Side-chain changes in a minibinder against ankyrin repeat domain-containing 45

The site on ankyrin repeat domain-containing 45 from Cyprinidae posed a problem of mixed chemistry: a binder had to cover leucine, valine and alanine side chains while accommodating the polar and charged groups among them. The starting design, a 64-residue minibinder with three helices, faced the site mainly through helix 3. All structures and binding effects described here were computed rather than measured.

Target sequence: MWGQLDTLKTLVELNADFQAINFRGEKAVDVARRYGKLDCAEYLAWAEAKQSLQAFIQDVRDVIADPEKVQGKLSKEDKTVCINTCSAKSDWIHNTKNATIQDFSEQKKHLEDVLAPILLKLNTQCEN

Starting binder sequence: SFDKLIAILEEIGEENPDLKPEADDLIKALEEIKSGSSGSSNISIVDIIDGIFKLFDEVEKKSQ

Computed backbone of the complex, before any changes:
């Protein structure tokens, strides 16, 4: 019981991808539920939500740091918004104790909403 | 920690010879993940977790 939860915490520290699925379409959370390990399933859902926000932050940072992907489509102000919003979310993750799954989801949605009009510029191939 | 997890799996395999192949497979998979292998391992984290839960349930049944 505690050993299984400690095992999962170790896997999180190894930066394992809890969004991955097996050949049945199961995530780690789904497997834990199938085995009736509800405390483990709750922890895995929490870890997945945290990783989802962290991965999106990193994706944005990688994109704006790559001149080949930006291709001059972003103003200085656009890049500043991306940098500052990502930093605010990263700081939130670091400084928030007892964040819930819903908290991570709301933070990710807020980040997506703020950045959507900016990131749309990168998906537009037609520059006139 | 990772070393403690490996030690626990080794102990399970030593105390339960019928479970040793499963424990050894899990140890190998975990060591491949820790080595920073971004290589094309066919073992996913989901399969490792499945195997760990199965192994711990088998051990728990033996102690009943």
């Amino acid at each position: 019981m505690w050993g299984q939860l400690d095992t999962l915490k170790t896997l999180v520290e190894l930066n394992a991808d809890f969004q991955a699925i097996n050949f049945r379409g199961e995530k780690a959370v789904d497997v834990a539920r199938r085995y009736g390990k509800l405390d483990c399933a709750e922890y895995l859902a929490w870890a997945e939500a945290k990783q989802s926000l962290q991965a999106f932050i990193q994706d944005v940072r990688d994109v704006i740091a790559d001149p080949e992907k930006v291709q001059g489509k972003l103003s200085k102000e656009d890049k500043t918004v991306c940098i500052n919003t990502c930093s605010a979310k990263s700081d939130w993750i670091h400084n928030t104790k007892n964040a819930t799954i819903q908290d991570f989801s709301e933070q990710k949605k807020h980040l997506e909403d703020v950045l959507a009009p900016i990131l749309l510029k990168l998906n537009t191939q037609c520059e006139n | 920690s990772f070393d403690k997890l490996i030690a626990i799996l080794e102990e399970i395999g030593e105390e339960n010879p019928d479970l040793k192949p499963e424990a050894d497979d899990l140890i190998k998979a975990l060591e491949e993940i820790k080595s920073g292998s971004s290589g094309s391992s066919n073992i996913s984290i989901v399969d490792i977790i499945d195997g760990i839960f199965k192994l711990f349930d088998e051990v728990e049944k033996k102690s009943q």

Each variant was made from, and compared with, the best design so far, called the parent. All changes were in the binder.

(1) This variant changed L to Q at position 5 and F to T at 53. L5 had touched target T7, and F53 target Q4, A32, Y35, K37 and C40. Predicted binding was far weaker than the parent's. No reliable complex emerged, possibly because both changes removed nonpolar surface.

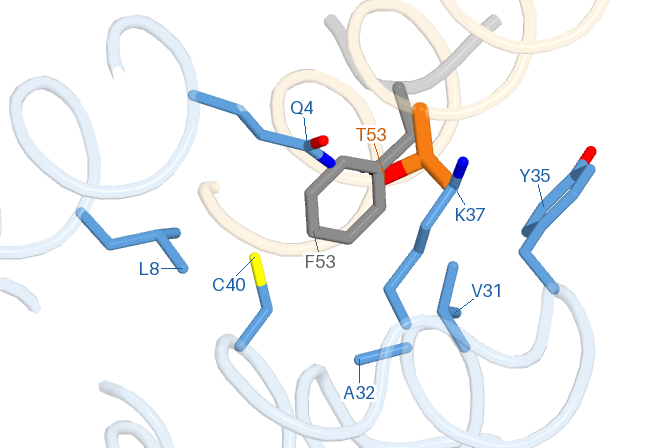
Binder F to T at position 53 near target A32, Y35 and K37, with the old side chain gray, the new one orange and target residues blue. Dashes in these pictures mark polar contacts in a single prediction; only those that persist from model to model count as bonds in the text.

(2) The changes were F to Y at position 2, V to H at 46, F to L at 53 and F to Q at 56. F2 had touched target T10 and L14, V46 target A20–N22, K27 and A28, and both F53 and F56 target Q4. Together they sharply reduced predicted binding. The binder could not be placed reliably, leaving the cause unresolved.

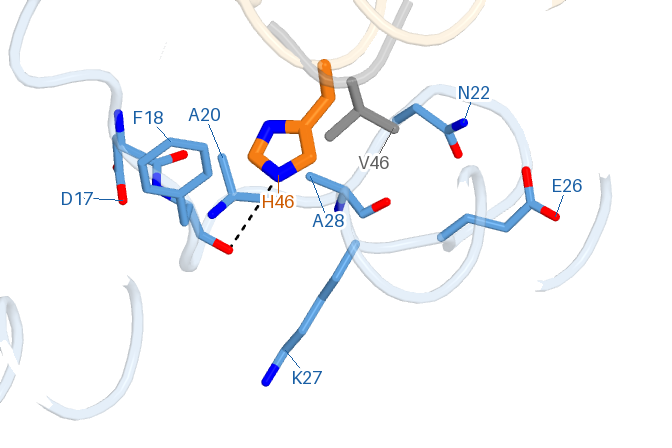
Binder V to H at position 46 near target A20, N22 and K27.

(3) F to M at position 2, beside target T10 and L14, accompanied D to Y at 57, which had formed a salt bridge with target K37. The modelled interaction was weaker than the parent's. M2 kept the same neighbors, whereas Y57 made no lasting contact, suggesting that the charge pair mattered.

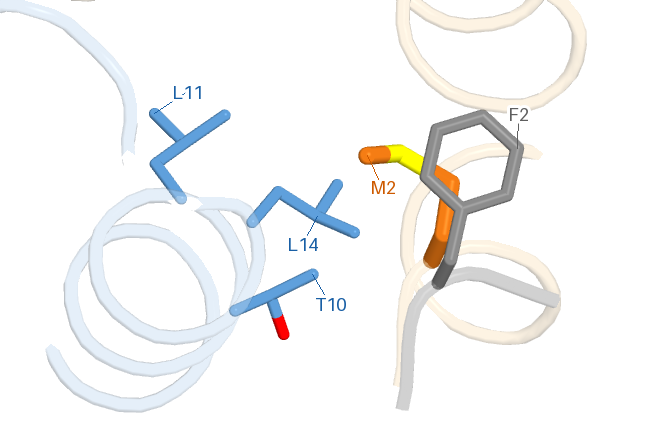
Binder F to M at position 2 near target T10 and L14.

(4) This variant combined F to I at position 2, D to E at 50, F to Y at 53 and F to A at 56. The old residues' target partners included L14, R34, A32 and Q4, respectively. The target was predicted to be held far more weakly. Without a dependable structure, no single change could be blamed.

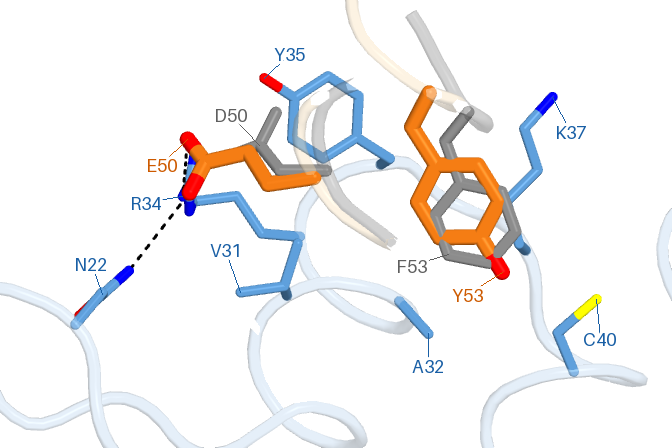
Binder F to Y at position 53 and D to E at 50 near target R34 and Y35.

(5) F to Q at position 2, beside target T10 and L14, accompanied D to R at 50, which had paired with target R34 and hydrogen-bonded to Y35. Computed binding fell below the parent's. Q2 lost target T10, and R50 lost those polar bonds. A positive charge near target R34 was probably unfavorable.

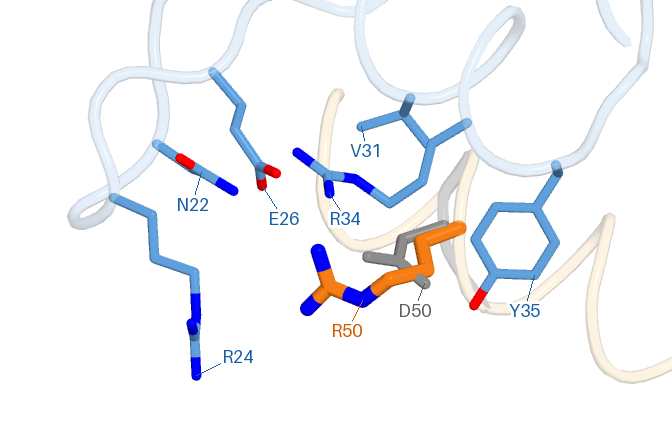
Binder D to R at position 50 near target R34 and Y35.

(6) The changes were I to F at position 45, which had touched target L11 and A16, and D to E at 50, the partner of target R34 and Y35. They boosted predicted binding, and this variant became the parent. F45 additionally reached target N15, D17 and A28, while E50 preserved the salt bridge and a hydrogen bond to target Y35. The ring's broader coverage plausibly helped, although neither change was tested alone.

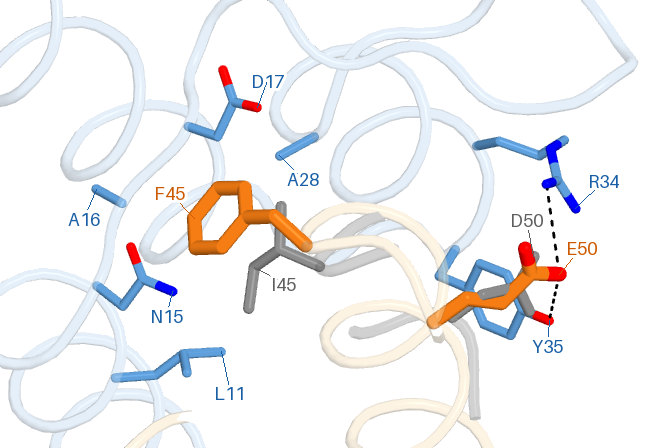
Binder I to F at position 45 and D to E at 50 near target L11, A16 and R34.

(7) F to M at position 2, beside target L14, accompanied F to H at 53, which had lain among target V31, A32, Y35, K37 and C40. The modelled interaction was far weaker than the parent's. M2 kept its contact, but H53 lost target V31 and C40, and binder E50 lost target Y35. The smaller, polar ring probably filled this pocket poorly.

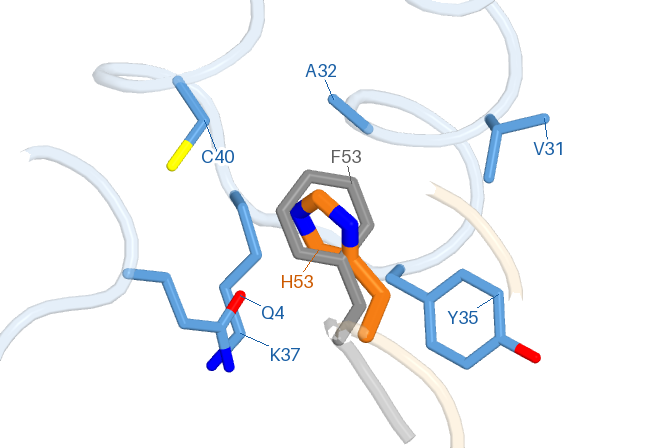
Binder F to H at position 53 near target V31, Y35 and C40.

(8) This variant changed F to L at position 45, which had covered target L11, N15–D17 and A28, and D to Q at 57, the partner of target K37. Its expected hold on the target was much weaker. L45 retained only target L11, and Q57 rested against target Y35. Lost coverage and the missing salt bridge likely both contributed.

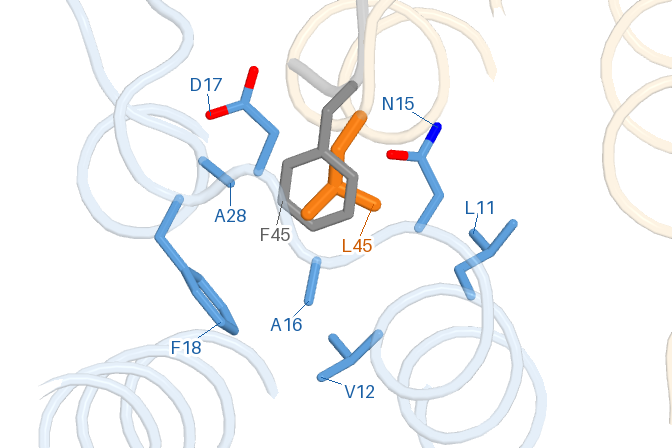
Binder F to L at position 45 near target L11, A16 and D17.

(9) The changes were I to T at position 8, L to F at 9, and S to N at both 41 and 44. Only I8 had a persistent target partner, W2. Predicted binding exceeded the parent's, and all four were carried forward. F9 met target T7, and N44 hydrogen-bonded to the backbone of target I21; either might explain the gain. T8 only grazed the target, and N41 stayed unengaged.

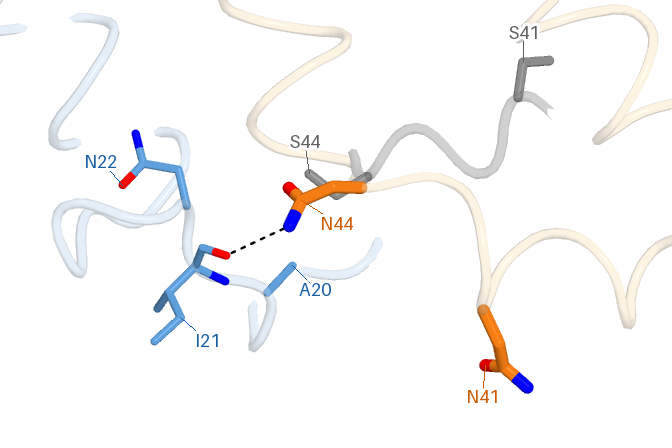
Binder S to N at positions 44 and 41, with target A20, I21 and N22.

(10) K to W at position 4, beside target W2, accompanied I to L at 52, beside target T7. The pair scarcely altered predicted binding and was not kept. W4 added target T10 and L52 added target L8, but binder F45 lost target L11, perhaps offsetting the gains.

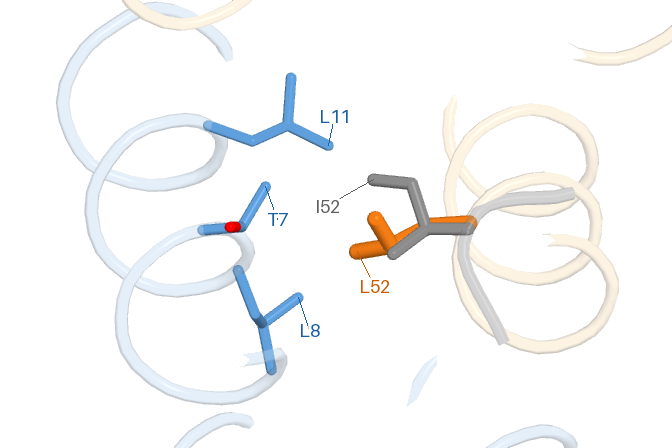
Binder I to L at position 52 near target T7 and L8.

(11) This variant changed S to Q at position 1, which had brushed target T10 and L14, and V to A at 46, which had nestled among target A20–N22, K27, A28 and V31. The modelled interaction was weaker than the parent's. Q1 remained peripheral, and A46 reached only target K27, suggesting that a methyl group underfilled this space.

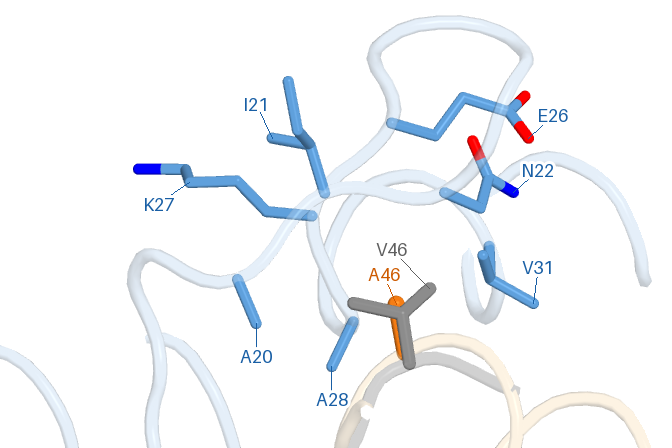
Binder V to A at position 46 near target A20, K27 and V31.

(12) L to P at position 5, which had touched target T7, T10 and L11, accompanied G to A at 51, outside the interface. The target was predicted to be held more tightly, and this variant became the parent. P5 kept only target T10, while binder F2 and I48 gained target L11. A51 remained unengaged but may have stabilized helix 3, since alanine favors helices more than glycine does. The contacts did not clearly explain the gain.

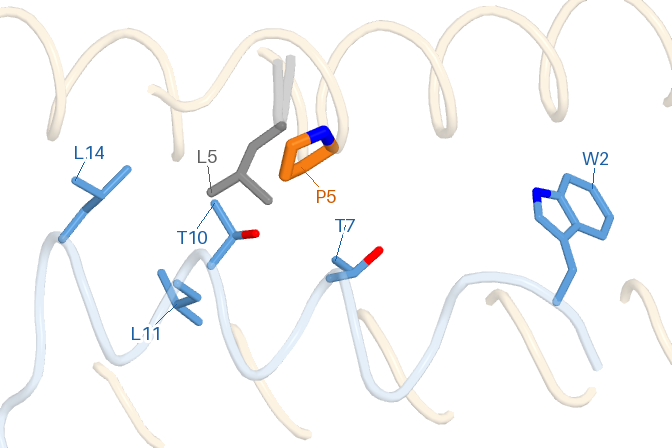
Binder L to P at position 5 near target T7, T10 and L11.

(13) The changes were F to I at position 2, F to E at 45, V to M at 46 and F to Q at 53. F2 and F45 had shared target L11, and V46 and F53 target V31. Computed binding was far below the parent's. E45 retained only target A16, and I2 and M46 also lost contact. Q53 hydrogen-bonded to the target backbone at A28 and A32, apparently too little compensation for the lost nonpolar burial.

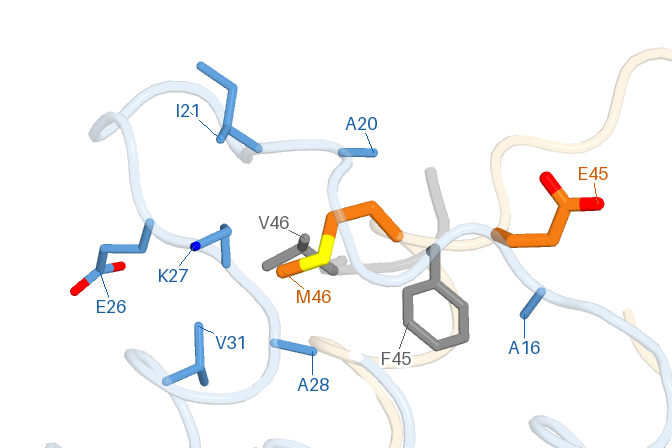
Binder V to M at position 46 and F to E at 45 near target A16, A20 and A28.

(14) F to L at position 45, which had spanned target L11, V12, N15–F18 and A28, accompanied F to I at 53, in the pocket around target A32. These changes reduced predicted binding. L45 kept only target L11, A16 and D17, and I53 lost target Q4, V31 and C40. Nonpolar character alone seemed insufficient without the rings' size and shape.

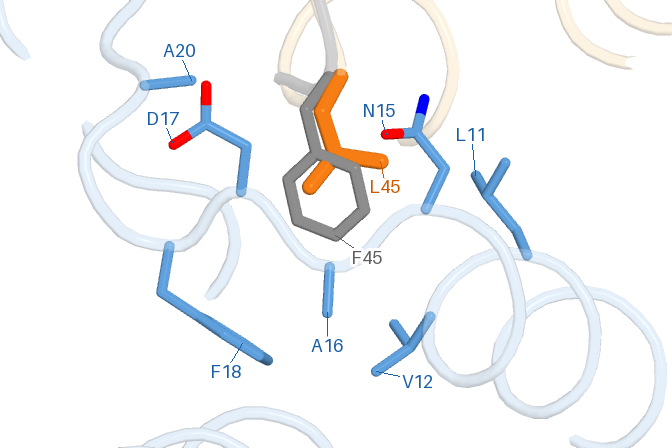
Binder F to L at position 45 near target L11, V12 and F18.

(15) This variant changed F to Y at position 2, beside target L11 and L14, and E to D at 14, outside the interface. The modelled interaction roughly matched that of the parent, which was retained. Y2 kept the same neighbors, suggesting room for a hydroxyl, and binder D14 stayed unengaged.

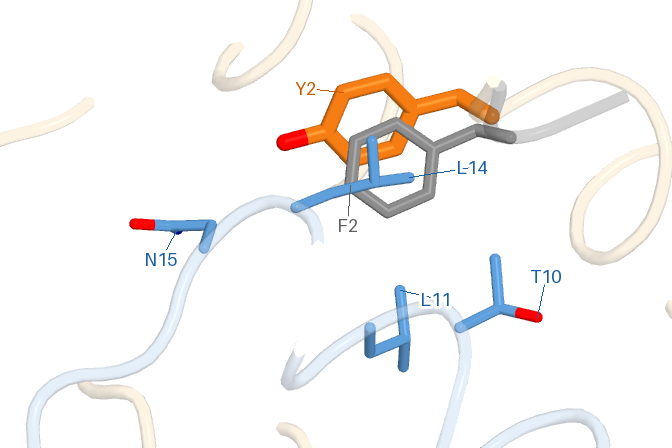
Binder F to Y at position 2 near target L11 and L14.

(16) The changes were I to T at positions 12 and 52, F to M at 45 and F to Q at 53. I52 had touched target T7, the rings had occupied their sites around target A16 and A32, and I12 had lacked a partner. The expected hold on the target was far weaker. M45 reached only target L11 and N15, T52 shifted to target L8 and L11, and Q53 lost target Y35, K37 and C40 while bonding to the A32 backbone. Reduced nonpolar coverage was again a likely cause.

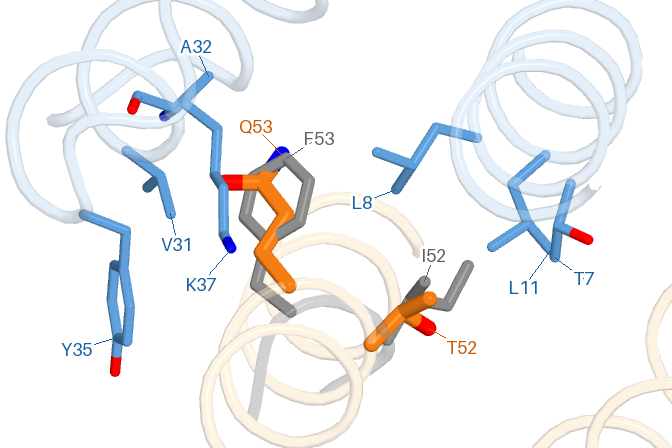
Binder F to Q at position 53 and I to T at 52 near target T7, L8 and A32.

(17) This variant combined V to A at position 46, K to I at 54, F to L at 56 and V to I at 59. V46 had adjoined target A20–N22 and K27, K54 target Y35, and F56 target G3 and Q4; V59 had been unengaged. Predicted binding was far weaker than the parent's. A46 again reached only target K27, L56 lost target G3, and I54 kept target Y35. The loss exceeded that of variant 11, so alanine was probably not the only cause.

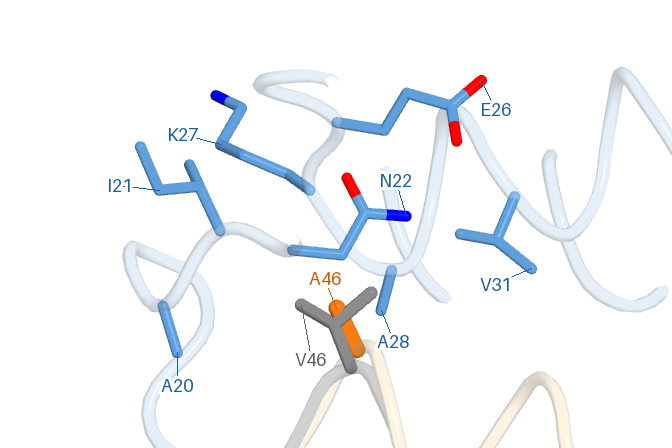
Binder V to A at position 46 near target I21, N22 and K27.

(18) V to A at position 59 and K to A at 62 replaced residues with no lasting target partners. They left predicted binding about the same and were not kept. Neither alanine engaged the target, consistent with this helix end lying beyond the interface.

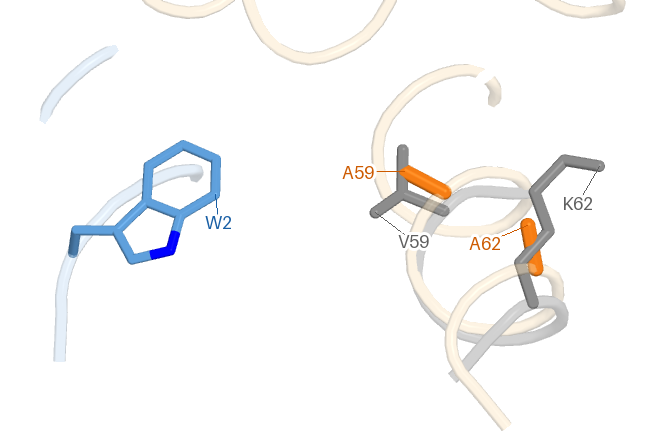
Binder V to A at position 59 and K to A at 62, with target W2.

(19) The changes were T to F at position 8, V to W at 46, F to K at 53 and F to Y at 56. The old residues' target partners included W2, A20, A32 and G3, respectively. The modelled interaction was far weaker than the parent's, and no credible binding geometry emerged. Crowding by W46 and burial of the K53 charge were possible causes.

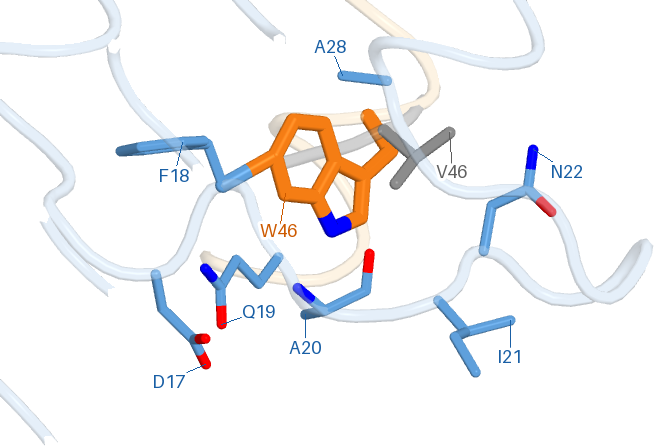
Binder V to W at position 46 near target A20, N22 and A28.

The best design was variant 12, with predicted binding far stronger than the starting design's and a confidently modelled interface. It carried L to P at position 5, I to T at 8, L to F at 9, S to N at 41 and 44, I to F at 45, D to E at 50 and G to A at 51.

Final binder sequence: SFDKPIATFEEIGEENPDLKPEADDLIKALEEIKSGSSGSNNINFVDIIEAIFKLFDEVEKKSQ

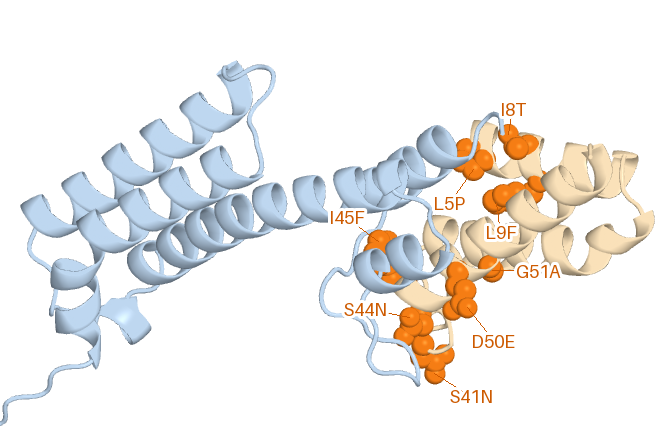
The final complex, with the target pale blue, the binder pale orange and side chains that differ from the start as orange spheres.

The predictions favored a nonpolar center on binder helix 3: phenylalanine at 45 against target L11 and the N15–F18 loop, a compact valine at 46 between target A20 and A28, and phenylalanine at 53 among target V31, A32, Y35 and C40. Alongside it, they favored acidic residues at 50 and 57, facing target R34 and K37. Binder F9 and the hydrogen bond from N44 possibly added support, while positions 2, 59 and 62 tolerated some change.

Because changes always came in groups, these individual preferences remained inferences. The predictions disfavored variants with non-aromatic residues at 45, smaller or bulkier residues at 46, any tested replacement of F53, or loss of either acidic charge.